Designing a minibinder against SarZ

The target is SarZ, a helix-turn-helix transcriptional regulator from Lachnospiraceae, or possibly one domain of it.

Target sequence: MQRRTLGKSISVLYRREQRYVNQMLKEYGLGYSDYNFLMYLSANEGCSQKEMSQAMSVDEALTVRVVRKLQKQGYIIRSKAPQNSRRYEIYLTEEGKELIPKLRSCLTSWWDQVTEGMPWEEQEVLIRGMEVLEKQSERLMEEP

Starting binder, 81 residues: GEQKRFMEYYEEYLRRNGYEMPEELKELAANAGELDDFFDLAAAALDILYALGDEALEELFLNFFEEYFENDEAFKAFFNQ

Predicted starting complex, target first:
């Protein structure tokens, strides 16, 4: 008999991950939202703010504020495309690119610690199970 | 259209907070409808305000942007009277 529902466990894990990342990124003046935008951008340089907002399902105001903050801190730039000046595109600066491995390491360090003592066979089953849940939940949230 | 009216609301928002719209923004406001969306408009406006070096005006724009999208029907109705 489980003492917690699956949903409660996911919520607790998410909140603890958030707190860990927020604490580890304090020295950079960054938080969990900043982390998410930087990681998205690391795989999607040249995107617009609209594309970021839609892809991450984050409202307009938060998107504008995070992008502005990251620009002022020197981690990203916004520029007009040379061939299409009506579109702003977002890129990592050199400082932003140097930060990405540190951000990635922060999260992997957290999950290495959380899974310590769990046999890797069990970890593999858990990871595959979570992937199935992610795909099924996406399918159930899609509407004709 | 909607972007141009957005800049009109921002100008009034500034006035109510004791500021006047900088001349550097008036050309952007006049051509606001030529940008693809509100994100591009915000980017252009913030670049201008950043170049002016006035952090108070930058923060007022960000607060206005948040209010506009958070309470846009009531906010717009107020300014359309």
């Amino acid at each position: 008999m489980q003492r917690r529902t699956l949903g409660k466990s996911i919520s607790v894990l998410y909140r603890r991950e958030q707190r860990y990342v927020n604490q580890m990124l304090k020295e950079y003046g960054l938080g969990y939202s900043d982390y998410n935008f930087l990681m998205y951008l690391s795989a999607n340089e040249g995107c617009s703010q609209k594309e970021m907002s839609q892809a991450m399902s984050v409202d307009e105001a938060l998107t504008v504020r995070v992008v502005r903050k990251l620009q002022k801190q020197g981690y990203i730039i916004r520029s007009k495309a040379p061939q299409n000046s009506r579109r702003y595109e977002i890129y990592l600066t050199e400082e932003g690119k140097e930060l990405i491995p540190k951000l990635r390491s922060c999260l992997t360090s957290w999950w290495d610690q959380v899974t310590e003592g769990m046999p890797w066979e069990e970890q593999e089953v858990l990871i595959r199970g979570m992937e199935v849940l992610e795909k099924q939940s996406e399918r159930l949230m899609e509407e004709p | 259209g909607e972007q141009k009216r957005f800049m009109e609301y921002y100008e009034e928002y500034l006035r109510r907070n004791g500021y006047e719209m900088p001349e550097e923004l008036k050309e952007l406001a006049a051509n606001a409808g030529e940008l693809d969306d509100f994100f591009d408009l915000a980017a252009a406006a913030l670049d201008i305000l950043y170049a002016l070096g006035d952090e108070a005006l930058e923060e007022l724009f960000l607060n206005f942007f948040e209010e506009y999208f958070e309470n846009d029907e009531a906010f717009k109705a107020f300014f359309n009277q």

The site spans helical target residues from Gln49 to Lys72 and a strand-and-loop segment from Arg78 to Tyr88. All structures and binding outcomes here are computed, and none is measured in an assay. Each mutant is made from the best design so far, called the parent, and compared with it.

1. Here aspartate in place of Tyr50, in binder helix 3, is examined. Predicted binding is essentially unaffected. Tyrosine lies against the target's Arg68 and Lys72, while aspartate forms a salt bridge with Arg68, apparently an even trade. The parent stays.

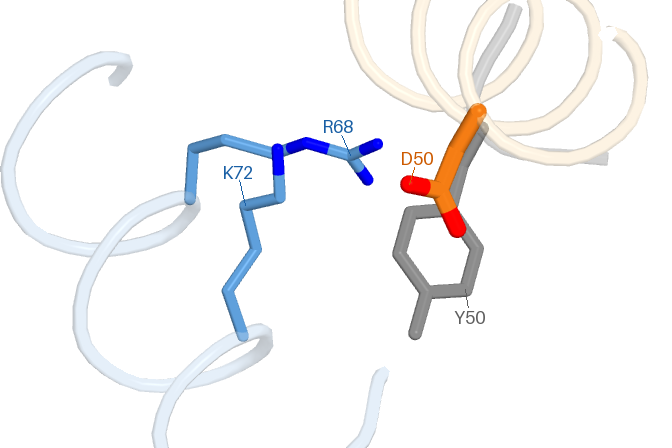
Aspartate in place of Tyr50 near target Arg68 and Lys72, with the old side chain gray, the new orange and target residues blue. Throughout, dashed lines are the polar contacts of just the one model drawn; some don't hold up in repeat predictions, and the text doesn't count them.

2. The mutant with glutamine in place of Asn63 and asparagine in place of Phe65 should bind about as avidly as the parent, which stays. In helix 4, Gln63 loses the hydrogen bond to target Arg65. Asn65 exchanges packing on the target's Glu60, Ala61 and Val64 for a hydrogen bond to Glu60, which may compensate.

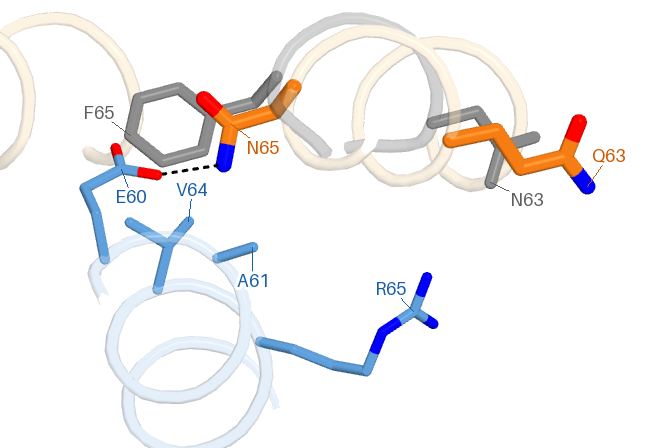
Glutamine in place of Asn63 and asparagine in place of Phe65, near target Glu60, Ala61, Val64 and Arg65.

3. With methionine in place of Phe39 and aspartate in place of Tyr50, predicted affinity is higher. In helix 3, Met39 keeps the ring's packing on target Gln49, Lys50, Ser53, Glu60, Thr63 and Val64, and adds a backbone hydrogen bond to Gln49. Asp50 pairs with target Lys72. Since Asp50 alone is neutral, flexible methionine probably supplies the gain by fitting better. Both changes carry forward.

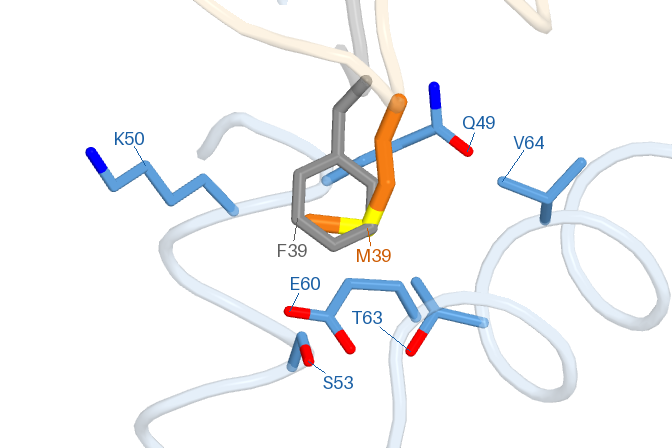
Methionine in place of Phe39, among target Gln49, Lys50, Ser53, Glu60, Thr63 and Val64.

4. Carrying lysine in place of Gly33 and leucine in place of Asp50, the binder is impaired in modelled binding. Position 33, in helix 2, loses its backbone hydrogen bond to target Arg86. Leu50 rests on the target's Gln71 and Lys72 but cannot keep the salt bridge. Either loss could matter, and neither change is kept.

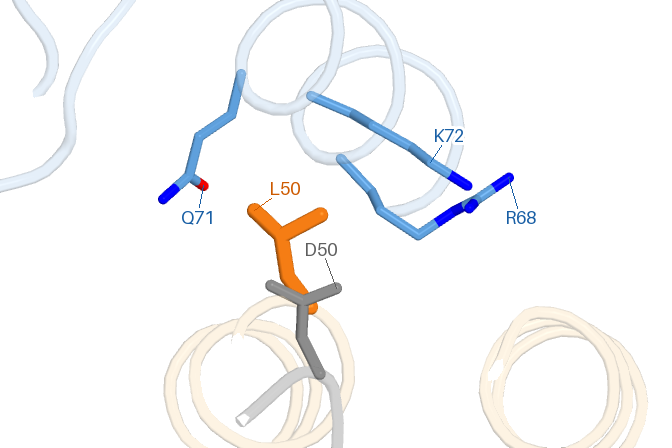
Leucine in place of Asp50, near target Arg68, Gln71 and Lys72.

5. Arginine in place of Glu66 yields a binder predicted to grip about as firmly as the parent, which stays. This helix 4 position still contacts target Ala61. Its salt bridge to target Arg65 disappears, as does binder Asn63's hydrogen bond there, so both seem dispensable.

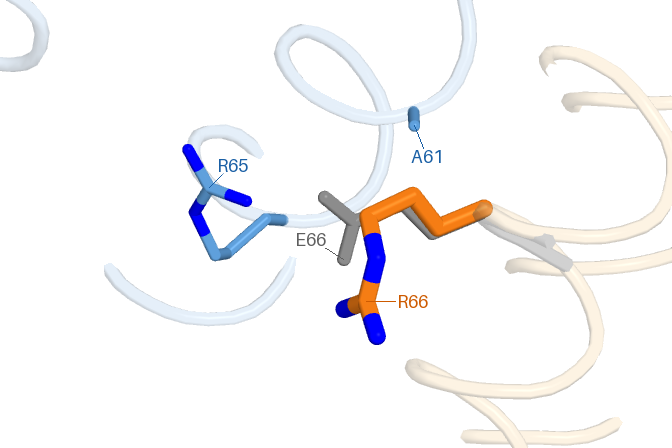
Arginine in place of Glu66, near target Ala61 and Arg65.

6. Aspartate in place of Ala44, in helix 3, enhances predicted binding. Alanine hardly reaches the target's Arg78 and Tyr88. Aspartate forms a salt bridge with the first and both packs against and hydrogen-bonds to the second, so its carboxylate seems to suit both neighbours. This mutant becomes the parent.

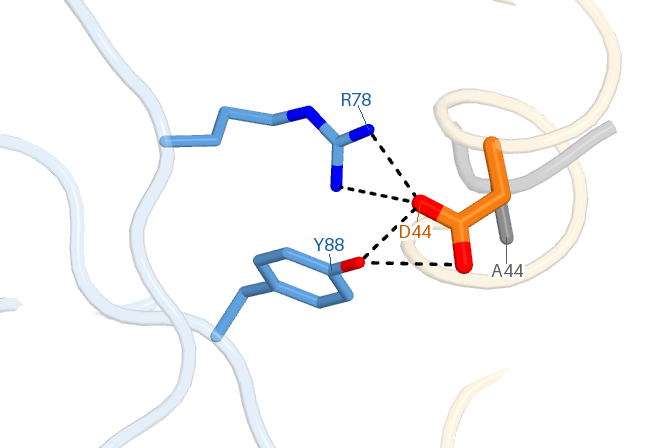
Aspartate in place of Ala44, near target Arg78 and Tyr88.

7. The mutant with tyrosine in place of Glu58 and asparagine in place of Glu59 should bind less avidly and is dropped. Helix 4 loses salt bridges to the target's Arg65, Arg68 and Lys72, with Tyr58 only hydrogen-bonding to Arg68. Binder Ala42, Ala43 and Asp47 also lose contacts, so the cause may extend beyond charge.

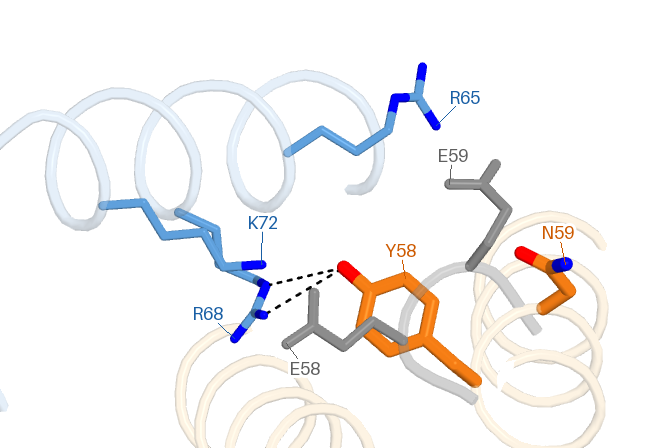
Tyrosine in place of Glu58 and asparagine in place of Glu59, near target Arg65, Arg68 and Lys72.

8. With tyrosine in place of both Leu46 and Phe65, affinity appears lower in the model, and the parent stays. Tyr46, in helix 3, adds target Val64 to its Arg68 contact, while Tyr65 keeps only target Ala61. Binder Ala42 loses Val64, hinting that the larger side chains crowd this patch.

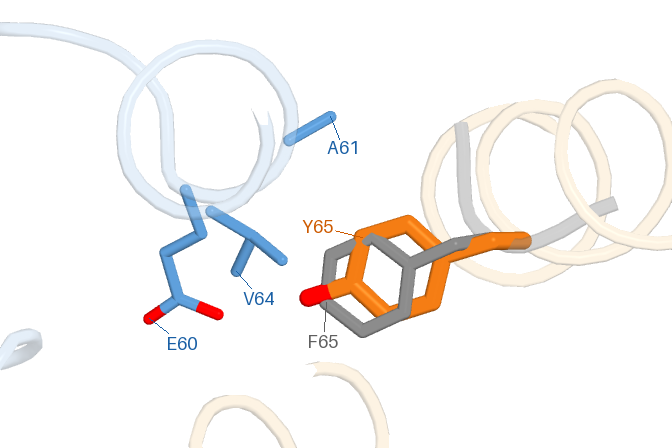
Tyrosine in place of Phe65, near target Glu60, Ala61 and Val64.

9. Carrying tyrosine in place of Gly33 and threonine in place of Met39, the binder is predicted to be weaker and is set aside. Both backbone hydrogen bonds survive, but short Thr39 no longer reaches the target's Lys50, Ser53 or Thr63. Lost packing is a plausible cause, though Tyr33 may contribute.

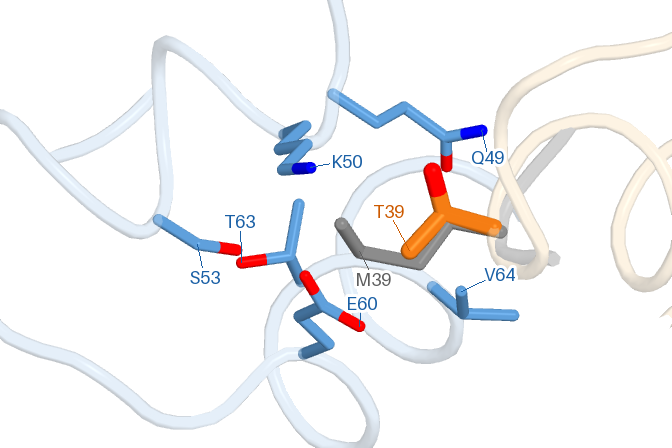
Threonine in place of Met39, among target Gln49, Lys50, Ser53, Glu60, Thr63 and Val64.

10. Histidine in place of Asp36 yields a looser predicted grip and is not kept. In the loop before helix 3, aspartate holds target Arg86 by a salt bridge, packing and a hydrogen bond between backbones. Histidine loses these and only grazes target Tyr88, suggesting that the acid anchors this loop.

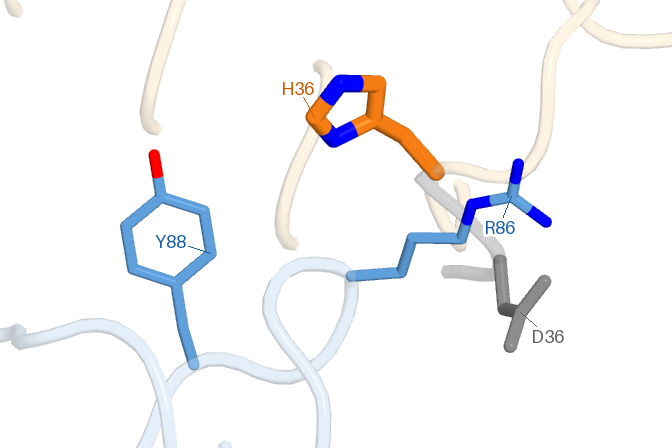
Histidine in place of Asp36, near target Arg86 and Tyr88.

11. Here serine in place of Ala42 and asparagine in place of Asp47 are examined. Computed binding is little affected, and the parent stays. In helix 3, Ser42 keeps target Val64 and hydrogen-bonds to target Gln49. Asn47 still bonds to the target's Gln71 and replaces the Arg78 salt bridge with hydrogen bonds, which may suffice.

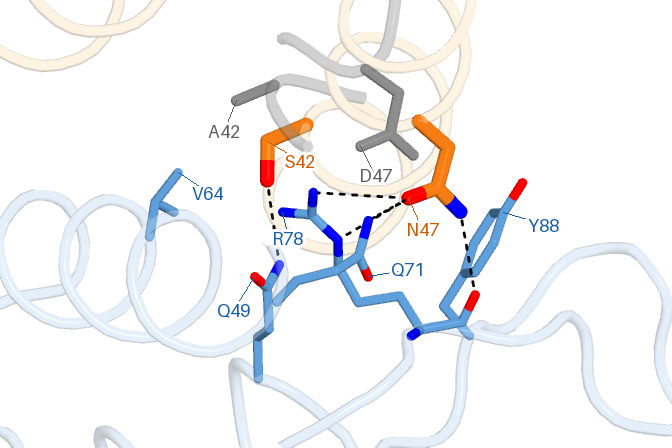
Serine in place of Ala42 and asparagine in place of Asp47, near target Gln49, Val64, Gln71, Arg78 and Tyr88.

12. The mutant with phenylalanine in place of Leu35 should bind less avidly and is dropped. Leucine sits against target Arg86 and Tyr88, the ring against Arg86 alone. Binder Gly33 and Asp36 lose their bonds to Arg86, although Glu34 gains a salt bridge there. The bulkier residue probably shifts the loop.

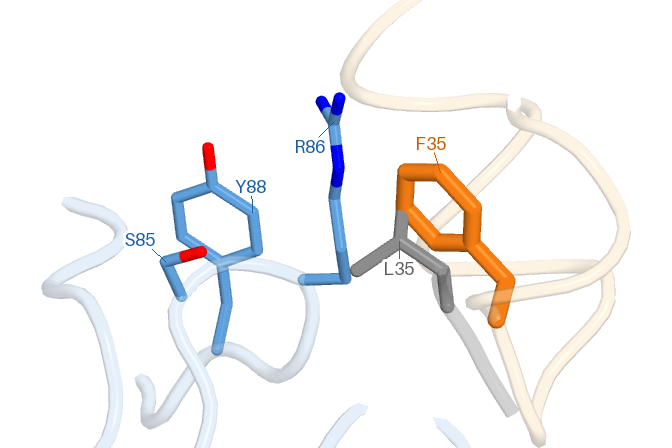
Phenylalanine in place of Leu35, near target Ser85, Arg86 and Tyr88.

13. With asparagine in place of Asp50 and leucine in place of Phe65, predicted affinity is about the same, so the parent stays. Asn50 touches target Lys72 without a salt bridge, and Leu65 retains only target Val64. Neither the charge nor the ring seems essential.

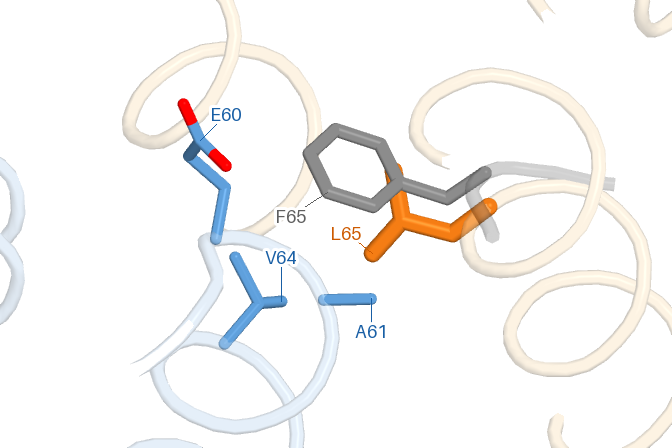
Leucine in place of Phe65, near target Glu60, Ala61 and Val64.

14. Carrying phenylalanine in place of Leu46 and lysine in place of Glu58, the binder is impaired in predicted binding and is discarded. Like tyrosine earlier, Phe46 reaches target Val64 while binder Ala42 loses it. Lys58 replaces salt bridges with a positive charge beside target Arg68. Crowding, repulsion or both may be responsible.

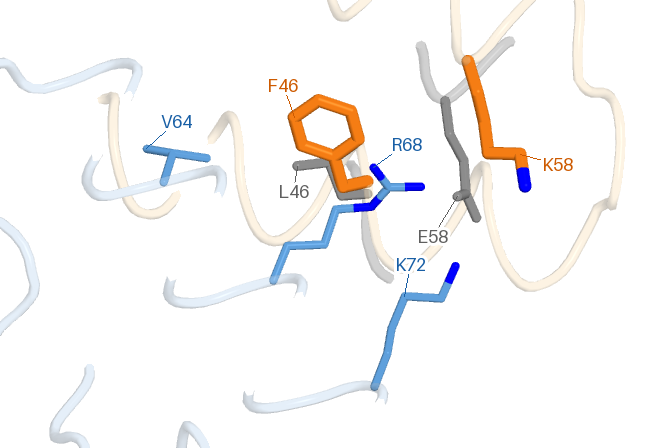
Phenylalanine in place of Leu46 and lysine in place of Glu58, near target Val64, Arg68 and Lys72.

15. Tyrosine in place of both Asp37 and Asp47 yields a far weaker predicted grip, and the parent stays. In the loop, Tyr37 gains contacts with target Lys50 and Arg87, but Tyr47 loses the bonds to target Gln71 and Arg78. Removing two acids facing a basic surface may outweigh the new packing.

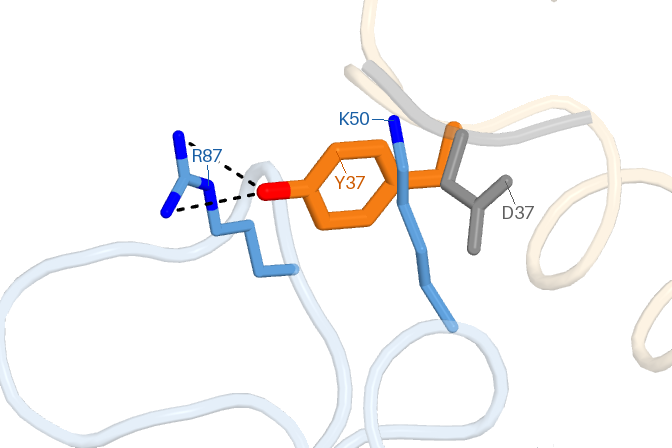
Tyrosine in place of Asp37, near target Lys50 and Arg87.

16. Arginine in place of Leu46 with glutamine in place of Leu62 greatly diminishes predicted binding, and neither is kept. The leucines, in helices 3 and 4, lie against the target's Arg68, with Leu62 also on Arg65. The mutant cannot be placed reliably, so lost nonpolar packing and charge repulsion are only possible explanations.

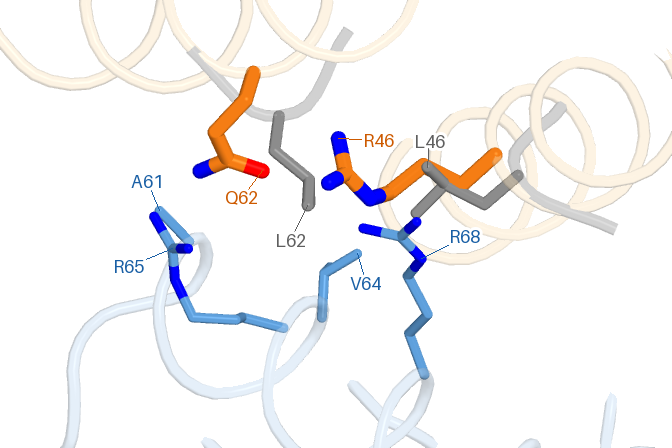
Arginine in place of Leu46 and glutamine in place of Leu62, near target Ala61, Val64, Arg65 and Arg68.

17. The mutant with phenylalanine in place of Leu35 and histidine in place of Met39 should bind far less avidly and is dropped. The loop's bonds to target Arg86 break as before. His39 hydrogen-bonds to target Ser53 but loses Val64. The decline exceeds that with Phe35 alone, suggesting that a polar ring fits poorly here.

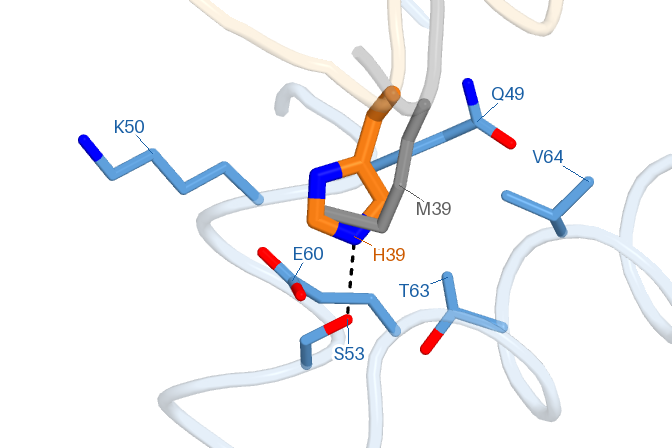
Histidine in place of Met39, among target Gln49, Lys50, Ser53, Glu60, Thr63 and Val64.

18. With glutamine in place of Glu34, in helix 2, modelled affinity is much the same, and the parent stays. Either side chain only brushes target Ser85 and Arg86, so the charge probably contributes little.

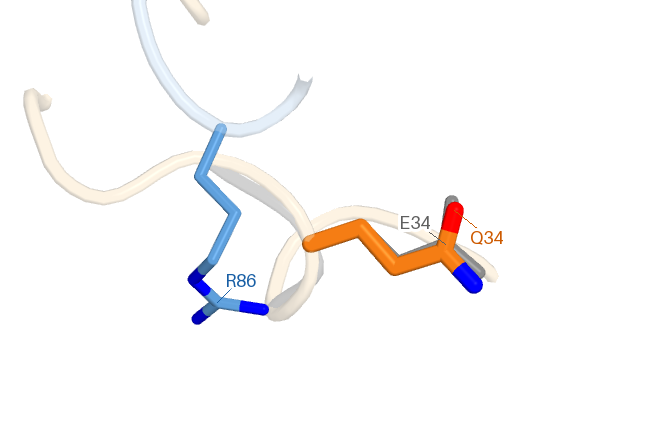
Glutamine in place of Glu34, near target Arg86.

19. Carrying proline in place of Glu58 and serine in place of Phe69, the binder is improved in predicted binding, and both changes are kept. In helix 4, Pro58 gives up the salt bridges to target Arg68 and Lys72. Phe69 has no steady contact in the parent, and Ser69 merely skims target Glu60 and Ala61. Binder Asp37 gains packing on target Lys50, and Glu70 leaves the like-charged target Asp59. These contacts do not clearly explain the gain, and neither change is tested alone.

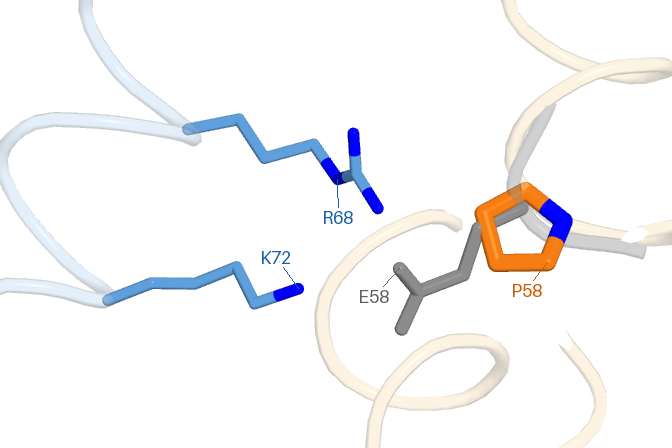
Proline in place of Glu58, near target Arg68 and Lys72.

This last mutant is the best design, combining Met39, Asp44, Asp50, Pro58 and Ser69. It is predicted to bind far better than the start, with a confidently modelled interface.

Final sequence: GEQKRFMEYYEEYLRRNGYEMPEELKELAANAGELDDFMDLAADALDILDALGDEALPELFLNFFEEYSENDEAFKAFFNQ

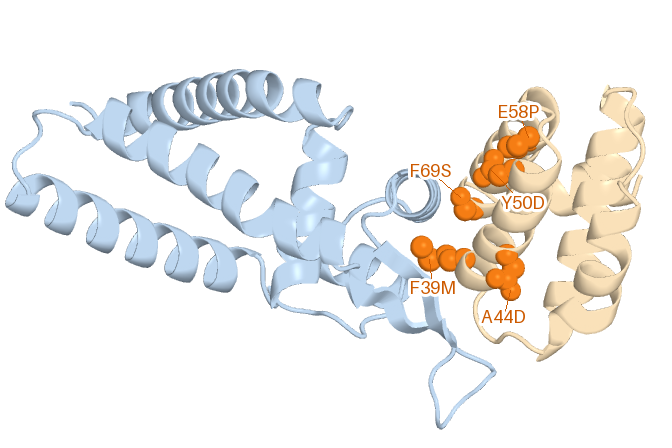
The final complex, with the target pale blue, the binder pale orange and side chains that differ from the start as orange spheres.

The predictions favor a binder whose helix 3 and preceding loop carry the interface. They favor flexible, nonpolar methionine at binder position 39, against target Gln49, Lys50, Glu60, Thr63 and Val64. They favor aspartate at binder position 44 for the target's Arg78 and Tyr88, and binder Leu35 and Asp36 for its Arg86. Small polar side chains suit binder position 47, and Leu46 and Leu62 seem best kept against the target's arginines. Binder positions 34, 50, 65 and 66 tolerate some variation, and position 58 needs no acid, at least as proline paired with Ser69.

The predictions disfavor phenylalanine at binder position 35 and histidine at 36. With less certainty, since these changes come in pairs, they also disfavor replacing Gly33, threonine or histidine at 39, rings at 46 or 47, and positive charges facing target Arg68.